# Changes to a minibinder against carbonic anhydrase from the Parcubacteria group

The target is a carbonic anhydrase from the Parcubacteria group.

Target sequence: MDHNCSTLVLCCMDWRLSPPQANLDEVLLKNNIVEPSGFDRVIIGGGVKSLASAEKETDIAFVIRQLDIGDTLHHVKKMVLINHSDCGAYGGSASFKSVDAEHQFHFEELNKAAKLIRTKYPNIEVQSYVAHLELKDQKWSVYLINKLG

Starting minibinder sequence: MSERERERYEEAARALRFILAVVMEESGPRTPEQIRRAAREIAEGAREVARSVGVSPETIVEILERMARARAGDPILSEVLRLAAEFFRELARQ

In silico complex, binder last:
Amino acid sequence: MDHNCSTLVLCCMDWRLSPPQANLDEVLLKNNIVEPSGFDRVIIGGGVKSLASAEKETDIAFVIRQLDIGDTLHHVKKMVLINHSDCGAYGGSASFKSVDAEHQFHFEELNKAAKLIRTKYPNIEVQSYVAHLELKDQKWSVYLINKLG
Amino acid sequence: MSERERERYEEAARALRFILAVVMEESGPRTPEQIRRAAREIAEGAREVARSVGVSPETIVEILERMARARAGDPILSEVLRLAAEFFRELARQ
């Protein structure tokens, strides 16, 4: 049995993104962003923060080692980068003047990370999304924002 | 500095920091020769950063020297970055 899959997802550890709250994986499947057969998950507090605006070089190196596993051992062809709204690692939604400003900021972070990843993995497709969290009836839900504009 | 120039500066700094992280993780230099080798790898990467981002050689040197000063508490890391700036100057003259 080989260990191959086509897609690796890098996203935040935020508890609201997974059952019993929202279900980011289901949203990714329904939008044909990941394969029903399975995909790699690199789950790190702050999502792409450790590539785009890392506090330490050792954090960058750790994330690279995870992506290298996807590239060299699992032979992924696509890496999907996801930051989410109200991310505590970035100070939460309260740190922004508006929802649109928050989304724009996260897309800028995603772009910074994507450029670095494309340079290191030139044959891998890179996609970026912002996952917007909403609280409805005391339960979190999530939907994806593709691009601003 | 214009907004576009500031964006290029920041992009170059991120790229150089990324290169530093990769090179130091892969090499873990301890001896003078290992330090020089790591520095040469960073300098070669820095030449590509200058070209691809579109910043001057002087900007690259400024960033590498600033990075070295920020890491003065780590003699190996600081020396790798200082040597990388020196090697980059030589590469940029070619």
């Amino acid at each position: 049995m080989d260990h191959n899959c086509s897609t690796l997802v890098l996203c935040c550890m935020d508890w609201r993104l997974s059952p019993p709250q929202a279900n980011l994986d289901e949203v990714l499947l329904k939008n044909n962003i990941v394969e029903p057969s399975g995909f790699d998950r690199v789950i790190i507090g702050g999502g792409v923060k450790s590539l785009a605006s890392a506090e330490k070089e050792t954090d960058i190196a750790f994330v690279i080692r995870q992506l290298d596993i996807g590239d060299t051992l699992h032979h992924v062809k696509k890496m999907v980068l996801i930051n989410h709204s109200d991310c505590g690692a970035y100070g939460g939604s309260a740190s922004f003047k508006s929802v649109d400003a928050e989304h724009q900021f996260h897309f800028e972070e995603l772009n910074k990370a994507a450029k670095l990843i494309r340079t290191k993995y030139p044959n891998i497709e890179v996609q970026s999304y912002v996952a917007h969290l909403e609280l409805k009836d005391q339960k979190w839900s999530v939907y994806l924002i593709n691009k601003l504009g | 500095m214009s907004e576009r120039e500031r964006e290029r500066y920041e992009e170059a700094a991120r790229a150089l920091r990324f290169i530093l992280a990769v090179v130091m993780e892969e090499s873990g230099p301890r001896t003078p020769e290992q330090i020089r080798r790591a520095a040469r790898e960073i300098a070669e990467g820095a030449r590509e950063v200058a070209r691809s981002v579109g910043v001057s050689p002087e900007t690259i040197v400024e960033i590498l020297e600033r990075m070295a000063r920020a890491r003065a508490g780590d003699p190996i890391l600081s020396e790798v970055l200082r040597l990388a700036a020196e090697f980059f100057r030589e590469l940029a003259r070619q």

Every structure described here, like every gain, loss or lack of change in binding, is a computational estimate rather than a measurement.

## Design 1: E25K

The change E25K is predicted to leave binding about the same as in the starting design, which serves as the reference. Glu25 sits in the loop after the binder's first helix, where it rests against the target's Ala61 and forms a salt bridge with Arg65. Lysine keeps the Ala61 contact and pairs with the target's Asp68 instead. With both charges available on this part of the target, one salt bridge appears to stand in for the other. The reference is unchanged.

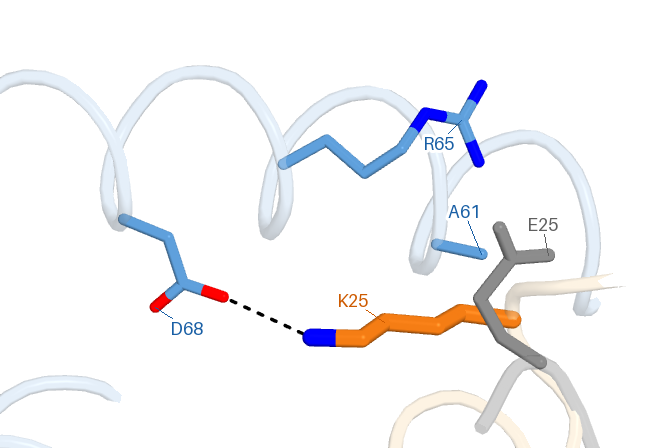
E25K is shown with the old side chain in gray, the new one in orange, and target residues Ala61, Arg65 and Asp68 in blue. Here and below, any dashes link polar atoms that lie close in one sampled model; the discussion ignores those that don't recur across predictions.

## Design 2: E25Y

With E25Y, affinity is expected to stay roughly level. Tyrosine gives up the salt bridge but lies against the target's Ala61 and Arg65, and an aromatic ring is a reasonable partner for an arginine side chain. Since acidic, basic and aromatic residues fare alike, position 25 seems not to depend on a particular charge pair. Glu25 stays in the reference.

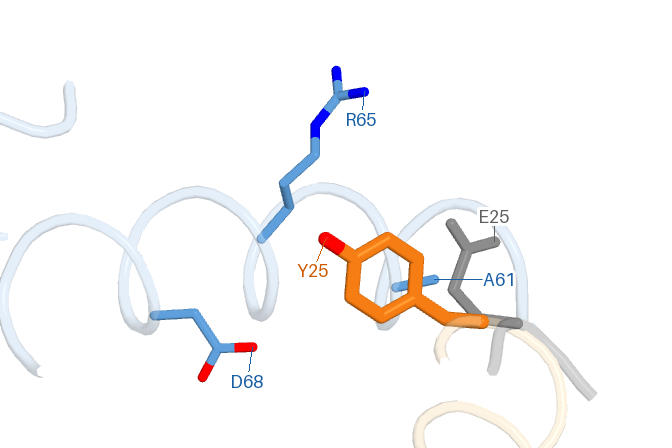
E25Y is shown near target residues Ala61, Arg65 and Asp68.

## Design 3: V22D

The V22D design is expected to be a stronger binder than the reference. Val22, in the binder's first helix, only grazes the target's Ile64. Aspartate sits against both Ile64 and Lys120, and forms a salt bridge with the lysine. Elsewhere, the binder's Phe18 gains contact with the target's Leu51, while its Leu20 loses touch with Glu57.

The new carboxylate also comes close to the target's Asp68, a like charge, but the pairing with Lys120 and the closer fit probably outweigh that repulsion. V22D is carried forward in the new reference.

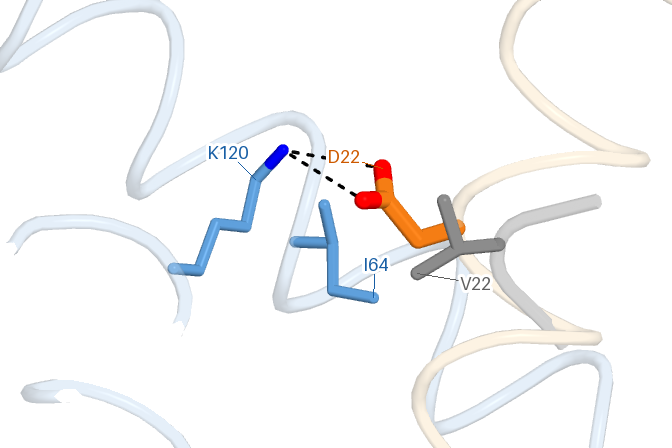
V22D is shown beside target residues Ile64 and Lys120.

## Design 4: R14L/A68R

Together, R14L and A68R are predicted to diminish binding sharply, and no reliable bound structure emerges. In the reference, Arg14 of the first helix lies against the target's Lys112 and Leu116, despite sharing the lysine's positive charge. The binder's Ala68, in the third helix, has no consistent contact with the target.

Leucine would remove the repulsion but lacks arginine's reach, and a large charged residue at position 68 might disturb the binder's own packing. Either change could be responsible, and neither is kept.

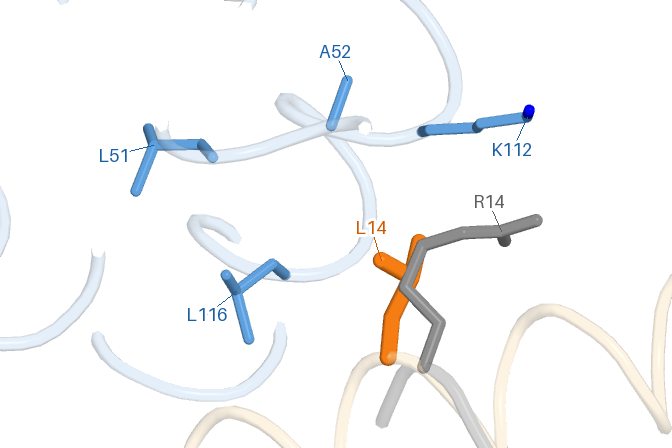
R14L is shown with target residues Leu51, Ala52, Lys112 and Leu116.

## Design 5: R17M/E25G

The pair R17M/E25G is expected to enhance affinity. Arg17, in the first helix, hydrogen-bonds to the target backbone at Ala54 and Glu55, contacts Glu57 and Ile60, and forms a salt bridge with Glu57. Methionine gives up the polar bonds and settles against Ala54, Lys56, Glu57 and Ile60. Gly25 loses the glutamate's interaction with Arg65 and only brushes Ala61.

Other binder residues adjust as well. Arg14 reaches the target's Ala52, Leu20 and Ala21 meet Glu57, and Asp22 is no longer close to Asp68. A flexible, nonpolar side chain may fit this patch without the cost of stripping water from a charged group, while glycine may let the loop relax. Because the changes arrive together, the gain cannot be assigned to either. Both enter the reference.

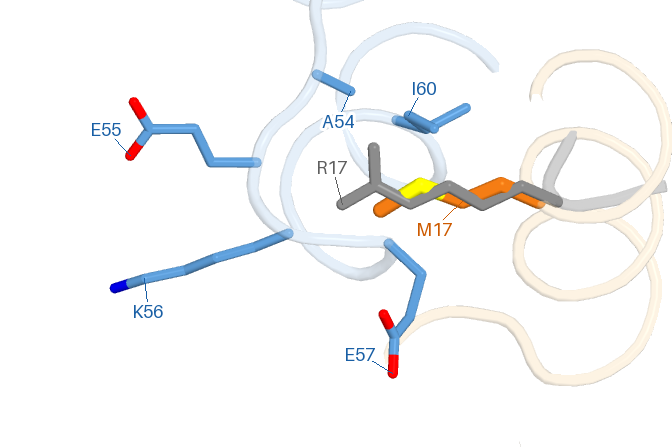
R17M is shown among target residues Ala54, Glu55, Lys56, Glu57 and Ile60.

## Design 6: M17W/E26D

M17W/E26D is expected to be a much weaker binder, with no dependable placement on the target. Tryptophan puts a broad, rigid ring where Met17 fits against the target's Ala54, Lys56, Glu57 and Ile60. Aspartate shortens the binder's loop residue Glu26, which in the reference contacts the target's Phe62 and forms a salt bridge with Arg65. Crowding at one site and lost reach at the other are both plausible, and this design cannot separate them. The reference stands.

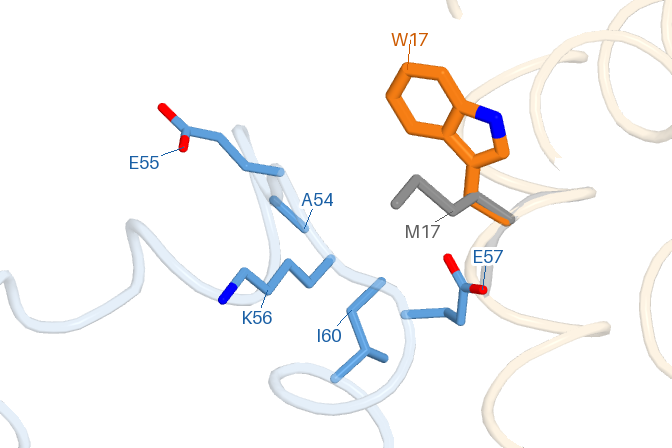
M17W is shown with the variant laid onto the earlier design's pose, near target residues Ala54, Glu55, Lys56, Glu57 and Ile60.

## Design 7: M17W/L77K

Combining M17W with L77K is predicted to diminish binding greatly, and again the complex cannot be modelled with confidence. Leu77, in the binder's fourth helix, makes only glancing contact with the target's Glu57. A lysine could in principle pair with that glutamate, but it also replaces a hydrophobic residue that may support the binder's fold. Suspicion falls on the tryptophan shared with the previous design, although it has company in both. Neither change is retained.

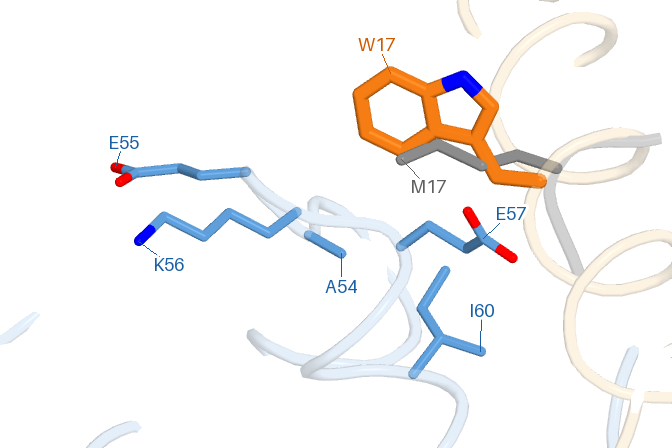
M17W, from the M17W/L77K design, is shown with target residues Ala54, Glu55, Lys56, Glu57 and Ile60.

## Design 8: A72G

A72G is predicted to have little effect on binding. Position 72 lies in the loop after the binder's third helix, and neither alanine nor glycine makes lasting contact with the target. The loop apparently tolerates the lost methyl group and the added flexibility. The reference keeps Ala72.

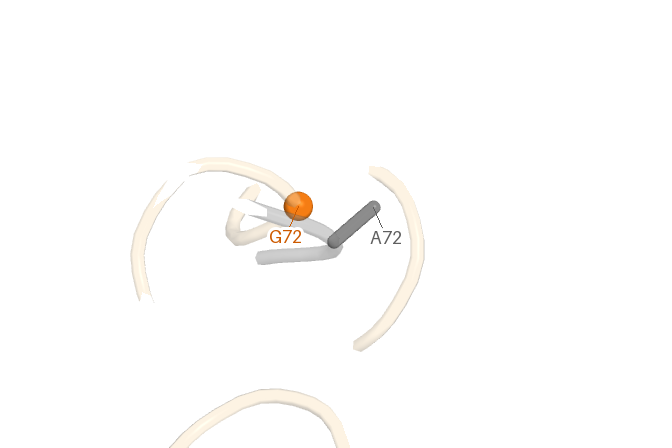
A72G is shown, with no target residue close enough to be drawn.

## Design 9: M17W

On its own, M17W is expected to reduce affinity severely, and it too yields no trustworthy bound structure. The tryptophan is therefore enough to account for the losses in designs 6 and 7, which reveal little about E26D or L77K.

Arginine and methionine both occupy the site by the target's Ala54, Glu57 and Ile60, and both are slender and flexible. The likely problem is shape, since an indole ring cannot bend to follow the same surface. Met17 remains in the reference.

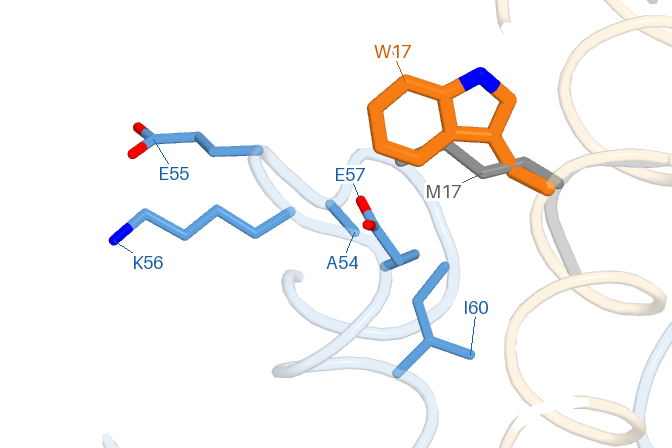
The single change M17W is shown with target residues Ala54, Glu55, Lys56, Glu57 and Ile60.

## Design 10: L20I

The L20I design is expected to be a weaker binder than the reference. Leucine and isoleucine at this first-helix position both lie against the target's Glu57, so the contacts do not explain the loss. Isoleucine branches closer to the backbone and is somewhat less suited to a helix, which may matter here. Leu20 is kept.

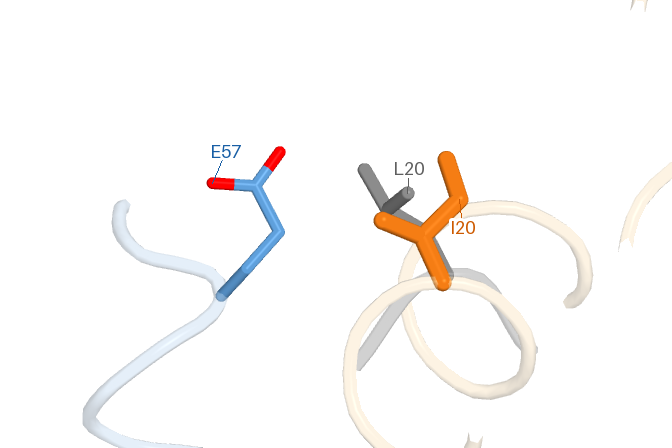
L20I is shown next to target residue Glu57.

## Design 11: L20K/E26H

A large drop in affinity is expected from L20K/E26H. Lys20 keeps the contact with the target's Glu57 and adds a salt bridge to it. His26, however, has no stable contact, so the interactions of Glu26 with the target's Phe62 and Arg65 disappear. The binder's Met17 also comes away from Ala54 and Lys56, its Ala21 leaves Glu57, and its Asp22 is again near the like charge of Asp68.

The new salt bridge apparently cannot offset this wider loosening, though which change causes it is unresolved. The reference retains Leu20 and Glu26.

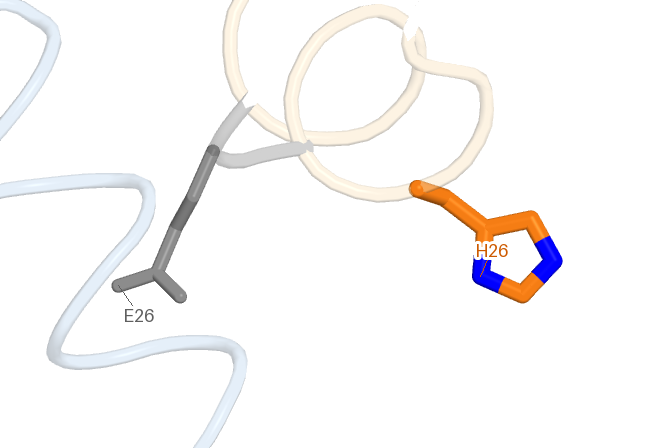
E26H is shown with the old binder laid onto the new pose, and no target residue is close enough to be drawn.

## Design 12: R8L

Binding is predicted to be essentially unaffected by R8L. Position 8 lies early in the binder's first helix and does not consistently reach the target with either side chain. The binder's Arg14 loses its contacts with the target's Ala52 and Leu116, which suggests that these contribute little. The change is not adopted.

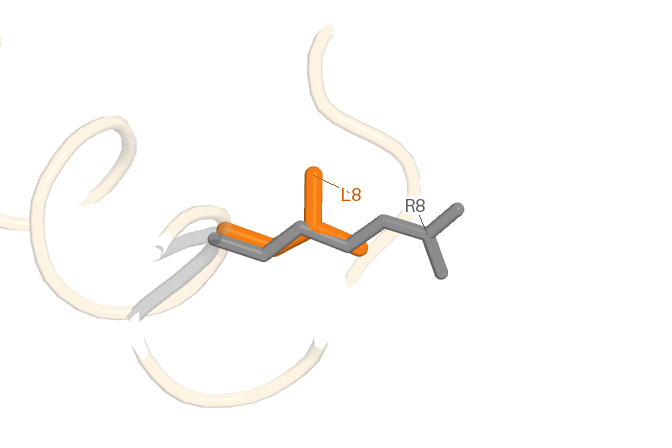
R8L is shown, with no target residue near enough to be drawn.

## Design 13: F18M

F18M is predicted to diminish binding drastically, leaving no credible model of the complex. Phe18 projects from the first helix into a patch formed by the target's Leu51, Ile60, Ile64, Leu116 and Lys120. Methionine is also nonpolar, but it is narrower and more flexible, and probably cannot fill the space as a flat ring does. The side chain that suits position 17 thus appears ill suited to the next position along. Phe18 stays.

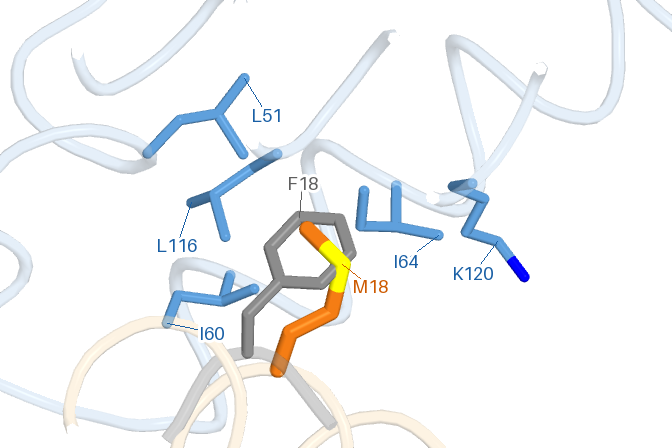
F18M is shown among target residues Leu51, Ile60, Ile64, Leu116 and Lys120.

## Design 14: E11D

The E11D design is expected to bind about as well as the reference. Glu11, in the first helix, forms a salt bridge with the target's Lys115, which the shorter aspartate does not maintain. Meanwhile, the binder's Arg14 gains a hydrogen bond to the target backbone at Ala52. Either this compensates, or the salt bridge is worth little. Glu11 is retained.

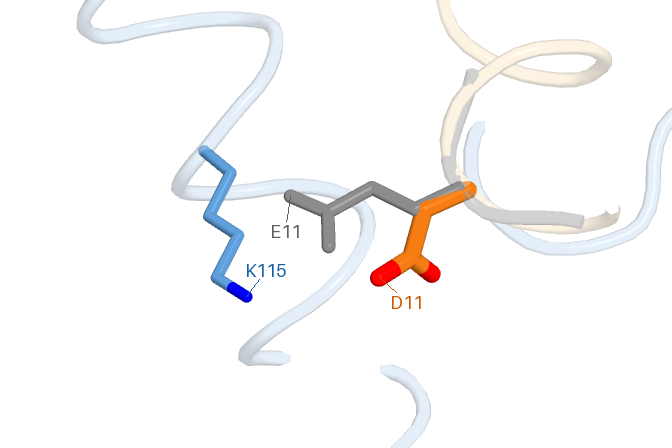
E11D is shown with target residue Lys115.

## Design 15: A70E

A70E is predicted to boost binding. Neither alanine nor glutamate at this position in the third helix makes sustained contact with the target, and the only difference at the interface is that the binder's Arg14 no longer touches Leu116. The contacts therefore offer no explanation. Glutamate might stabilize the arginine-rich helix around it, but that is conjecture. A70E joins the reference.

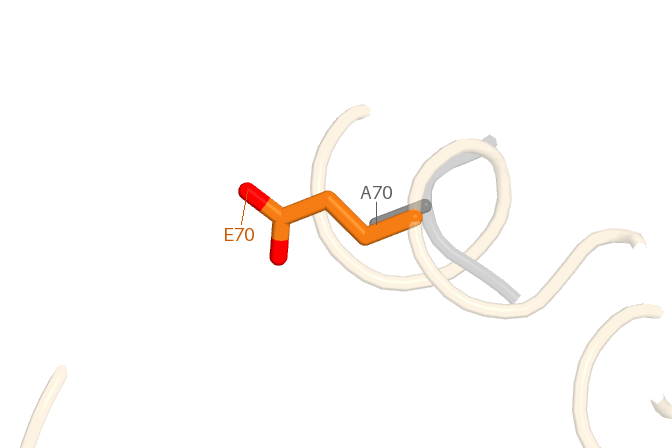
A70E is shown, with no target residue within drawing range.

## The final design: R17M/V22D/E25G/A70E

Design 15 is the best overall. It is expected to be a much stronger binder than the starting design, and its interface is predicted with confidence.

Final sequence: MSERERERYEEAARALMFILADVMGESGPRTPEQIRRAAREIAEGAREVARSVGVSPETIVEILERMARERAGDPILSEVLRLAAEFFRELARQ

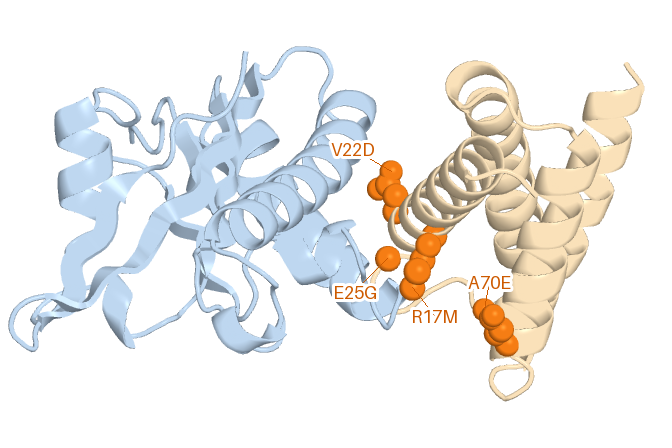
The whole final complex is shown with the target in pale blue, the binder in pale orange, and side chains that differ from the start as orange spheres.

## What this target wants from a binder

The predictions favor an interface carried mainly by the binder's first helix. Position 18 calls for phenylalanine's ring against the target's Leu51, Ile60, Ile64 and Leu116. Position 17 suits a slender, flexible side chain, with methionine in the best design. Leu20 and the small Ala21 complete the packing around the target's Glu57, Ile60 and Ala61.

Around this core, the predictions favor an acidic residue at position 22 to pair with the target's Lys120. The final model also pairs the binder's Glu26 with Arg65 and its Arg71 with Glu57, and lays its Arg14 against Ala52 and Lys112, though no single change tests these residues. The bridge from Glu11 to the target's Lys115 appears dispensable, position 25 accepts varied chemistry, and glutamate is favored at position 70 despite making no steady contact.

The changes predicted to be worth avoiding are tryptophan at position 17, methionine at 18 and, less severely, isoleucine at 20, along with the combinations R14L/A68R and L20K/E26H. In these models, an added salt bridge is favored when the nonpolar packing around it stays largely intact.